# Mutational analysis of a minibinder against a DUF1858 protein

The starting design is an 85-residue minibinder that rests two helices against its target, a DUF1858 domain-containing protein from Pseudomonadota. All structures and outcomes described here are model predictions, and none is an experimental measurement.

Target sequence: MSFSIESKLGDLLDNETTKAILEKHMPGISTHPQIAMGKGFALSMVAKFSGGLITEDLLAKVNAELAALG

Starting design: SSPLERRIRRNFRRMVQRNLRLLRRLYREGEITKEEARALLLWGMRFYRDNYYARSSPEAVAIARRVFAEISREGEAELERILAQ

The predicted pose of the binder on its target:
Amino acid sequence: MSFSIESKLGDLLDNETTKAILEKHMPGISTHPQIAMGKGFALSMVAKFSGGLITEDLLAKVNAELAALG
Amino acid sequence: SSPLERRIRRNFRRMVQRNLRLLRRLYREGEITKEEARALLLWGMRFYRDNYYARSSPEAVAIARRVFAEISREGEAELERILAQ
């Protein structure tokens, strides 16, 4: 039951609590047309290709919220 | 071309080129497959594009539609050259 930004994106989207955390910081991520292709990657890996939109600061905030669940 | 169009083109091209350099490195190091590389390039380009459309004026979006389509095609072609090496 441990979640982090190193969790697979698909696992984070399949859990309603972690999905809500992702949507809070990245609105629309759960319904993005290309997200199915990225579900097998860690969130941190996917973020590297976001053109700077998913920043290290945003990831740190998300990671803190995910860690608080455990 | 207009200063707005030049800025849109420069910013998107820089993002695509940065992503291509990262994909080249990861592929050469065996960290990703060809299919994974293609998926990551497409995701990044479309994520950037959709966020740009959501945050920009109709004038900027009209310019961006053409520019993003052109540069996306260039990026996909370059990736295929990288993956063929």

On binder helix 1, N19, L22, L23 and L26 gather around target F49, with N19 hydrogen-bonding to its backbone. On helix 2, E36, A39 and L40 cover target M37, F41 and F49, while W43, R46, F47 and N51 extend the interface toward target Q34 and L53. All mutations are in the binder, and each round starts from the best design so far, the current lead.

## Round 1: M15Y

M15, in helix 1, lies against target G51. With tyrosine here, predicted affinity decreases. Y15 keeps that contact and hydrogen-bonds to the backbone of target F49, but binder N19 loses its own bond to that backbone. The bulky ring may displace a better-placed interaction.

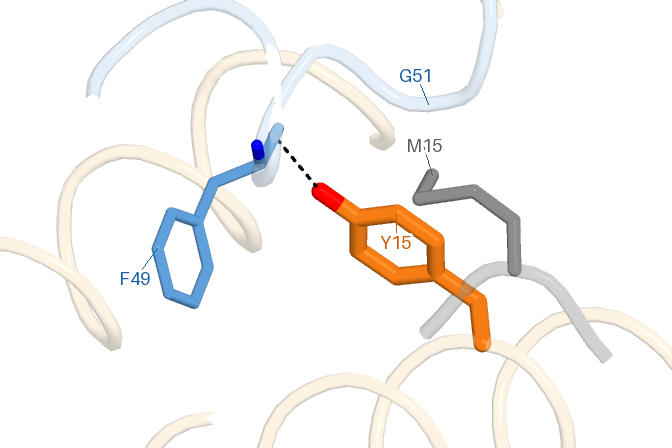
M15Y beside target F49 and G51, with the old side chain gray, the new one orange and target residues blue. In every panel, a dashed line is a polar contact in that particular model; a bond that most other predictions lack is treated as absent in the text.

## Round 2: L42P/F47M

In helix 2, L42 grazes target Q34 and M37, while F47 packs against target H32, S50, L53 and I54. The double mutant is far inferior by the score. P42 has no stable target contact, and M47 reaches only target H32 and Q34. Helix strain from proline and lost aromatic packing could both contribute.

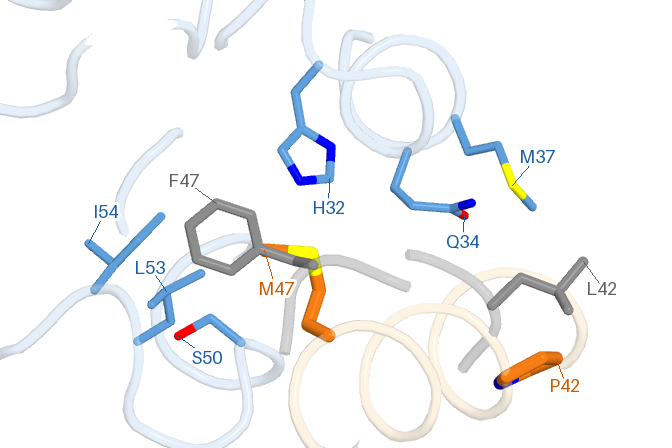
L42P/F47M with target H32, Q34, M37, S50, L53 and I54.

## Round 3: W43Q

W43, in helix 2, spans target Q34, I35, V46, F49 and S50. Glutamine is expected to hurt. Q43 touches only target M37, and a new hydrogen bond from binder D50 to target Q34 does not compensate. A smaller, polar side chain probably leaves this largely hydrophobic surface poorly covered.

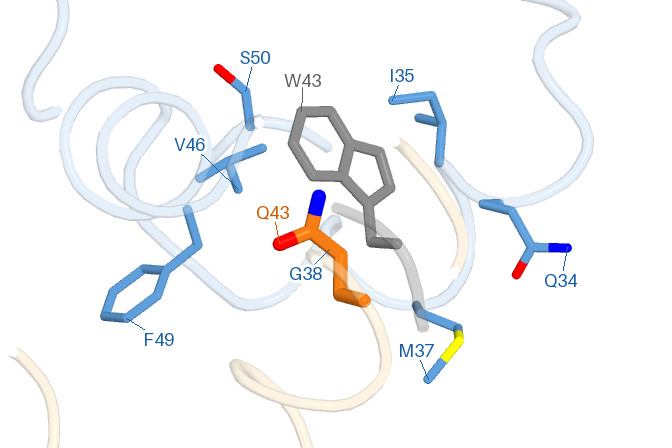
W43Q with target Q34, I35, M37, V46, F49 and S50.

## Round 4: L26A/L40R

L26 contacts target M45 and F49 from helix 1, and L40 contacts target F41 and F49 from helix 2. By the model, the variant is far less likely to bind. It cannot be placed reliably on the target, so its contacts are unknown. Trimming one leucine and replacing the other with a charge plausibly disrupts the nonpolar cluster around target F49.

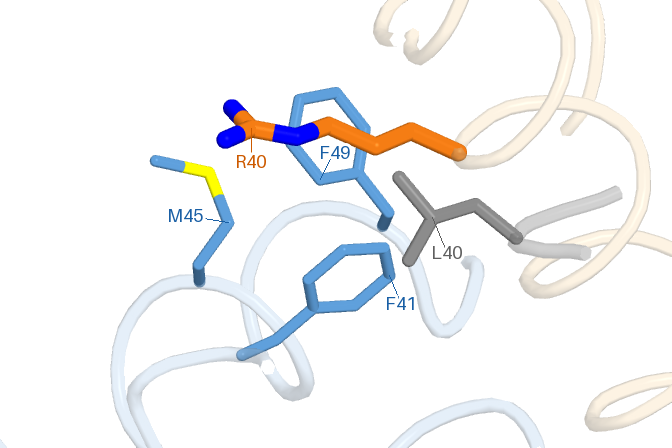
L40R with target F41, M45 and F49.

## Round 5: L40P/D50R

L40 rests on target F41 and F49, while D50, further along helix 2, brushes target H32 and P33. Predicted affinity decreases sharply. P40 keeps the leucine's partners, R50 meets target H32, and binder L26 loses target F49. These modest shifts hardly explain the drop, which might reflect helix distortion by proline or the charge reversal.

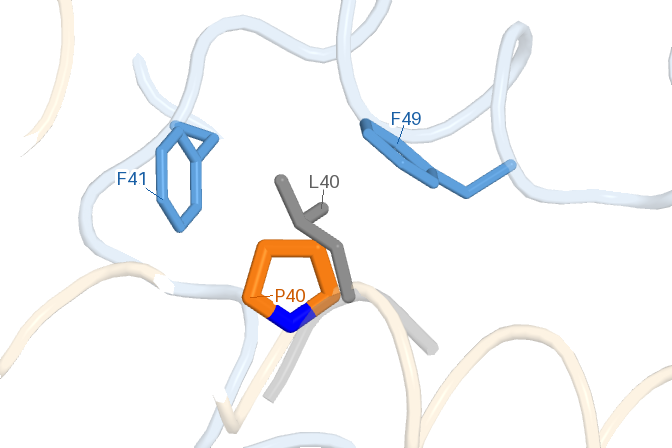
L40P with target F41 and F49.

## Round 6: M15P

Proline replaces the methionine that touches target G51. Predicted affinity is essentially unchanged, and the starting design remains the current lead. P15 still meets target G51. Elsewhere, binder I32 and L42 gain target F41 and Q34, respectively, while binder L26 loses target F49. A compact residue apparently suffices at this position.

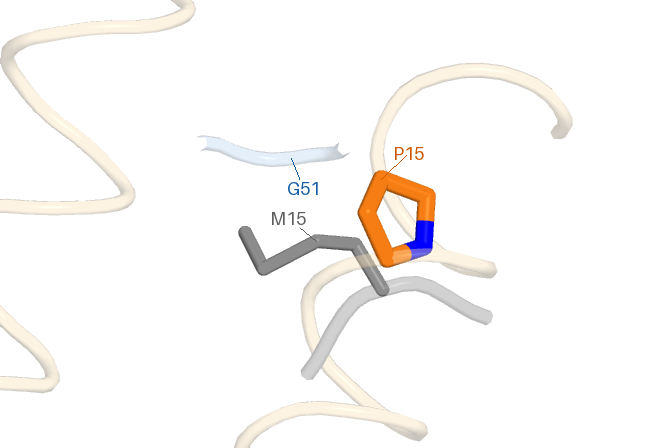
M15P beside target G51.

## Round 7: R46I

R46, in helix 2, packs against target Q34 and hydrogen-bonds to it. The isoleucine variant is superior by the score and becomes the current lead. I46 gives up the bond but contacts both Q34 and M37 of the target. Binder W43 also reaches M37, and binder Y52 takes over from N51 against target L53. Nonpolar packing near the methionine seems worth more than a polar bond that must compete with water.

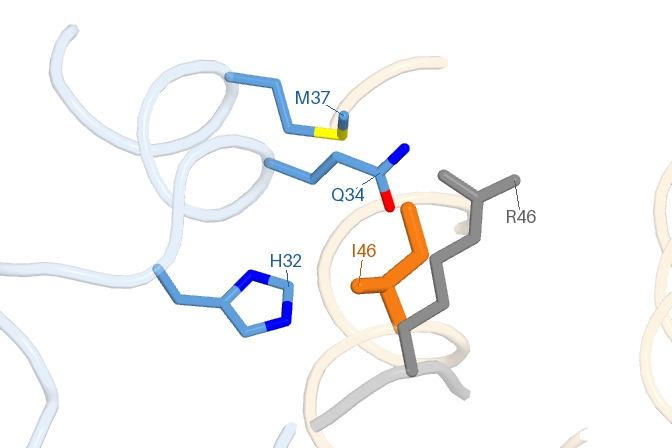
R46I with target H32, Q34 and M37.

## Round 8: L23Y

L23, in helix 1, sits against target F49. Tyrosine is expected to hurt greatly. The model finds no dependable arrangement for the complex, leaving no contacts to interpret. One possibility is that the larger, hydroxyl-bearing ring crowds the leucines around target F49.

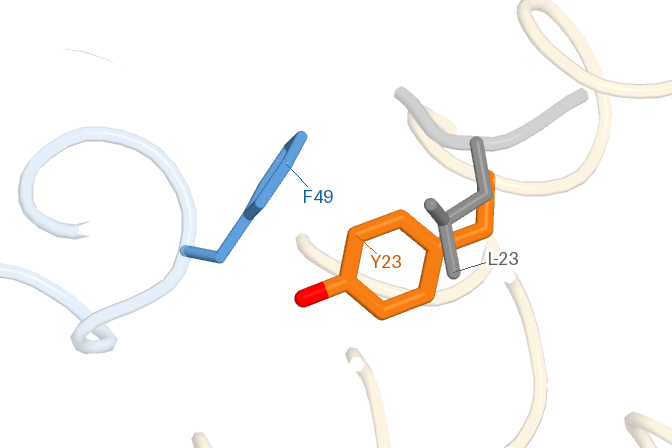
L23Y beside target F49.

## Round 9: I46L

I46, which touches target Q34 and M37, is exchanged for its isomer. The score is about level, and the current lead keeps isoleucine. L46 has the same partners, suggesting that aliphatic character matters more here than the branching pattern.

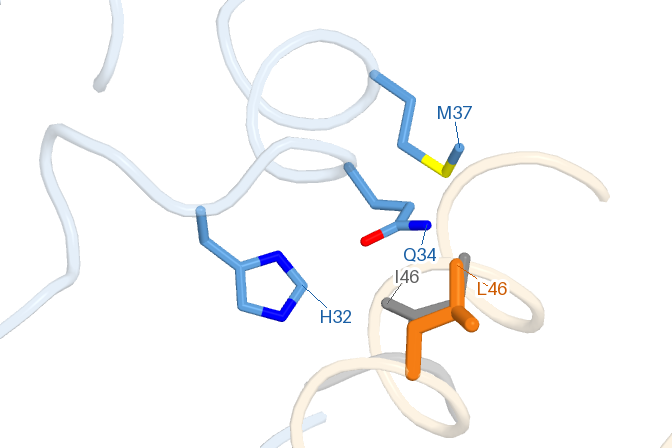
I46L with target H32, Q34 and M37.

## Round 10: W43F/N51D

In the current lead, W43 contacts target I35, M37, G38, V46, F49 and S50, and N51 skims target L53. The pair makes binding much less likely, by the model. F43 retains only target M37, V46 and F49, and D51 makes no lasting target contact. Binder D50 and Y52 also lose target H32 and L53. The smaller ring is a plausible cause, although this round does not separate the mutations.

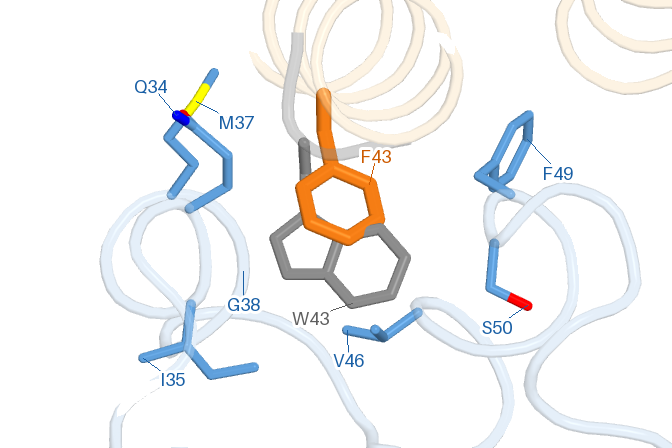
W43F with target I35, M37, G38, V46, F49 and S50.

## Round 11: W43Y

Tyrosine replaces the tryptophan that bridges the target helices carrying I35 and V46. A large decrease in predicted affinity follows. Y43 holds only target V46, and helix 1 loses both its M15 contact and its N19 hydrogen bond. A phenol ring apparently cannot reproduce the broad face of the indole.

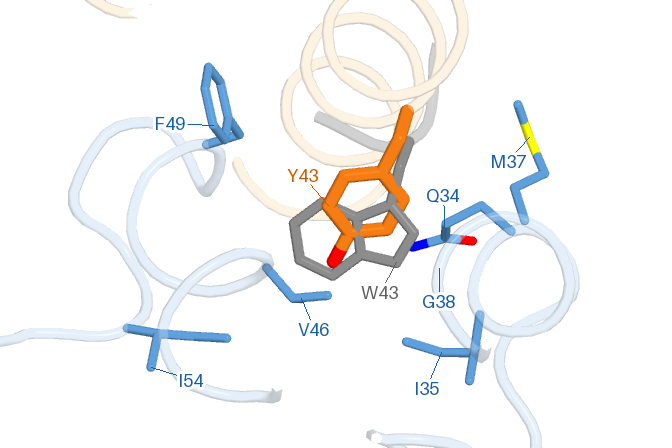
W43Y with target I35, M37, G38, V46 and F49.

## Round 12: R18K/W43F

R18, in helix 1, has no persistent target contact, whereas W43 covers the patch around target I35 and V46. This variant is markedly inferior by the score. K18 stays out of the interface, and F43 meets only target Q34, V46 and F49. The binder's M15 contact and N19 hydrogen bond again disappear. Reduced ring area seems the likelier cause, but an effect of lysine is not excluded.

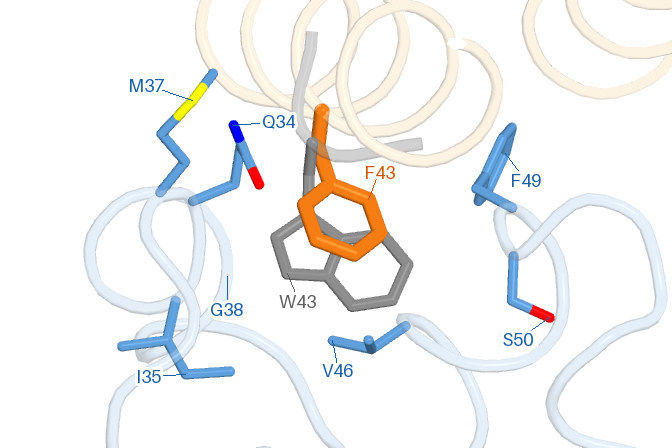
W43F with target Q34, I35, M37, V46 and F49.

## Round 13: A39T/F47Y

In helix 2, A39 touches target F41, and F47 lies on target I35, S50, L53 and I54. Predicted affinity increases, and both mutations join R46I in the current lead. T39 adds target M37 and Y47 adds target I29, although binder W43 loses target F49 and I46 loses target M37. Each slightly larger side chain may fill spare room, and neither can be credited alone.

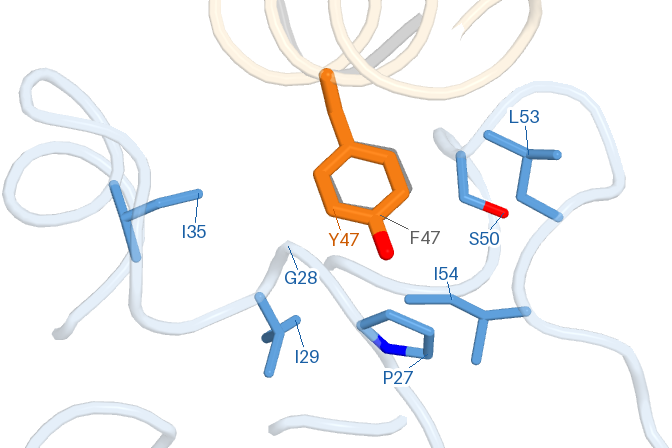
F47Y with target I29, I35, S50, L53 and I54.

## Round 14: W43F/S56G

W43 now contacts target I29, I35, M37, V46 and S50, while S56 lies in a binder loop without a regular target partner. Together, the mutations are expected to hurt. F43 gains target G38 but loses I29 and S50, and G56 remains out of contact. Binder Y48 picks up target G51, while Y47 loses target I29. Poorer aromatic packing or a more flexible loop could be responsible.

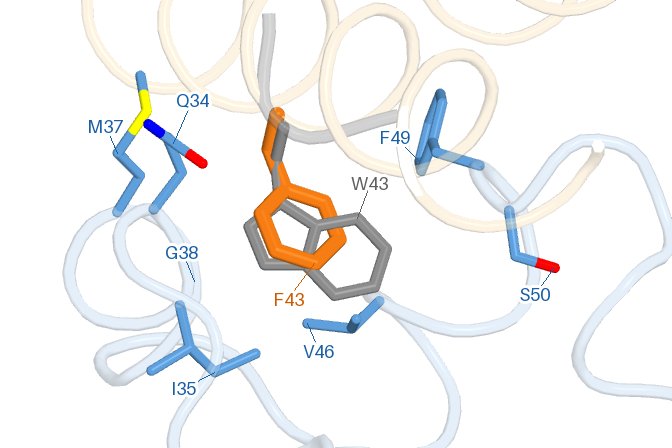
W43F with target I35, M37, G38, V46 and S50.

## Round 15: W43F

The same tryptophan, reaching from target I29 to S50, is now mutated alone. By the model, the design is less likely to bind. F43 keeps only target I35 and V46, and binder Y47 again loses target I29. W43F is therefore unfavorable by itself, probably because the larger indole both covers more surface and supports neighboring contacts.

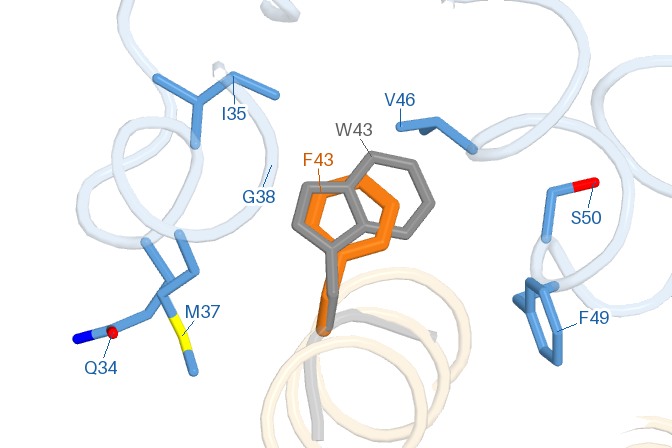
W43F with target Q34, I35, M37, V46 and S50.

## Round 16: N51D

N51, in helix 2, has only marginal contact with target P27, G28 and L53. Aspartate is expected neither to help nor to hurt, and it is not carried forward. D51 packs against target L53 as binder Y52 lets go, perhaps an even exchange. This points toward W43F as the main cost in round 10, although the background differs.

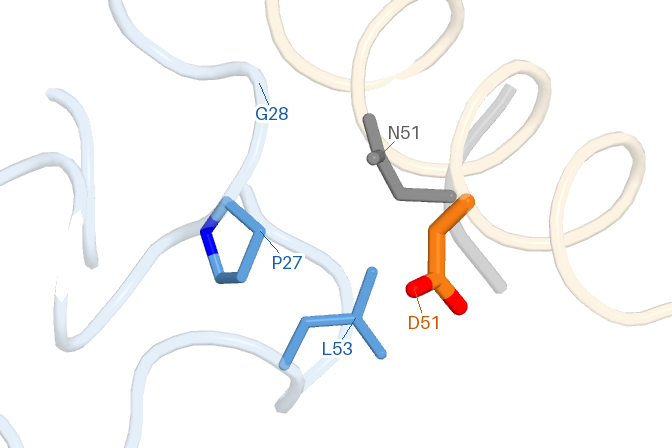
N51D with target P27, G28 and L53.

## Round 17: T39F/N51H

T39 sits on target M37 and F41, and N51 remains at the fringe near target P27, G28 and L53. The variant is inferior by the score. F39 adds target Q34 and G38, and H51 hydrogen-bonds to the backbone of target P27. However, binder L40 loses target M45, and binder L42 and W43 lose target M37. The phenyl ring may crowd out existing packing, though the histidine could also contribute.

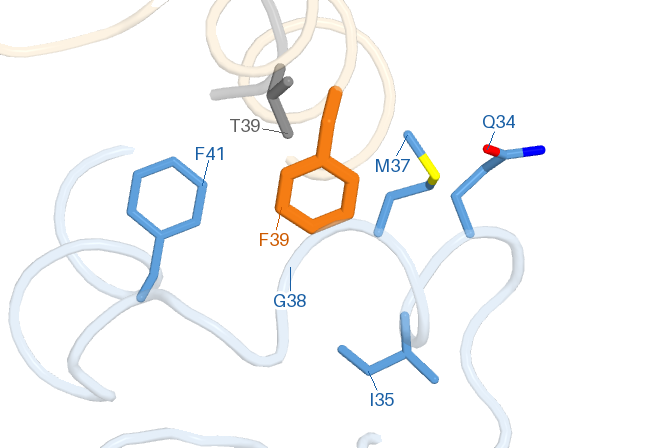
T39F with target Q34, I35, M37, G38 and F41.

## Final design and target preferences

The best design is A39T/R46I/F47Y, from rounds 7 and 13. Its interface is confidently predicted, and it is far superior to the starting design by the score.

Final design: SSPLERRIRRNFRRMVQRNLRLLRRLYREGEITKEEARTLLLWGMIYYRDNYYARSSPEAVAIARRVFAEISREGEAELERILAQ

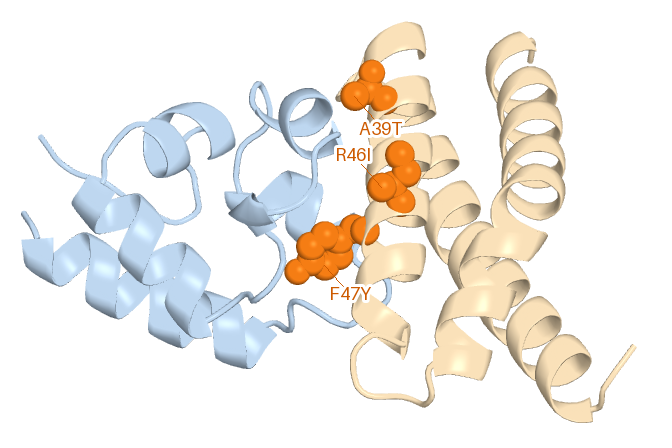
The final complex, with the target pale blue, the binder pale orange and the side chains changed by A39T/R46I/F47Y as orange spheres.

The predictions favor a largely hydrophobic binder face centered on W43, which covers target I29, I35, M37, V46 and S50 and outperforms glutamine, tyrosine and phenylalanine. Beside it, binder leucines 22, 23, 26 and 40 surround target F49, while N19 hydrogen-bonds to that residue's backbone. Binder position 46, facing target Q34, does better with isoleucine or leucine than with arginine. T39 and Y47 are favored as a pair, placing a small side chain by target M37 and F41 and an aromatic ring by target I29, L53 and I54.

Binder positions 15 and 51 tolerate proline and aspartate, respectively, without benefit. The predictions disfavor shrinking W43 or placing tyrosine at 15 or 23. On the evidence of paired mutations only, they also argue against proline in helix 2, alanine at 26, phenylalanine at 39, arginine at 40 and methionine at 47. Overall, they favor preserving nonpolar packing over adding hydrogen bonds at its expense.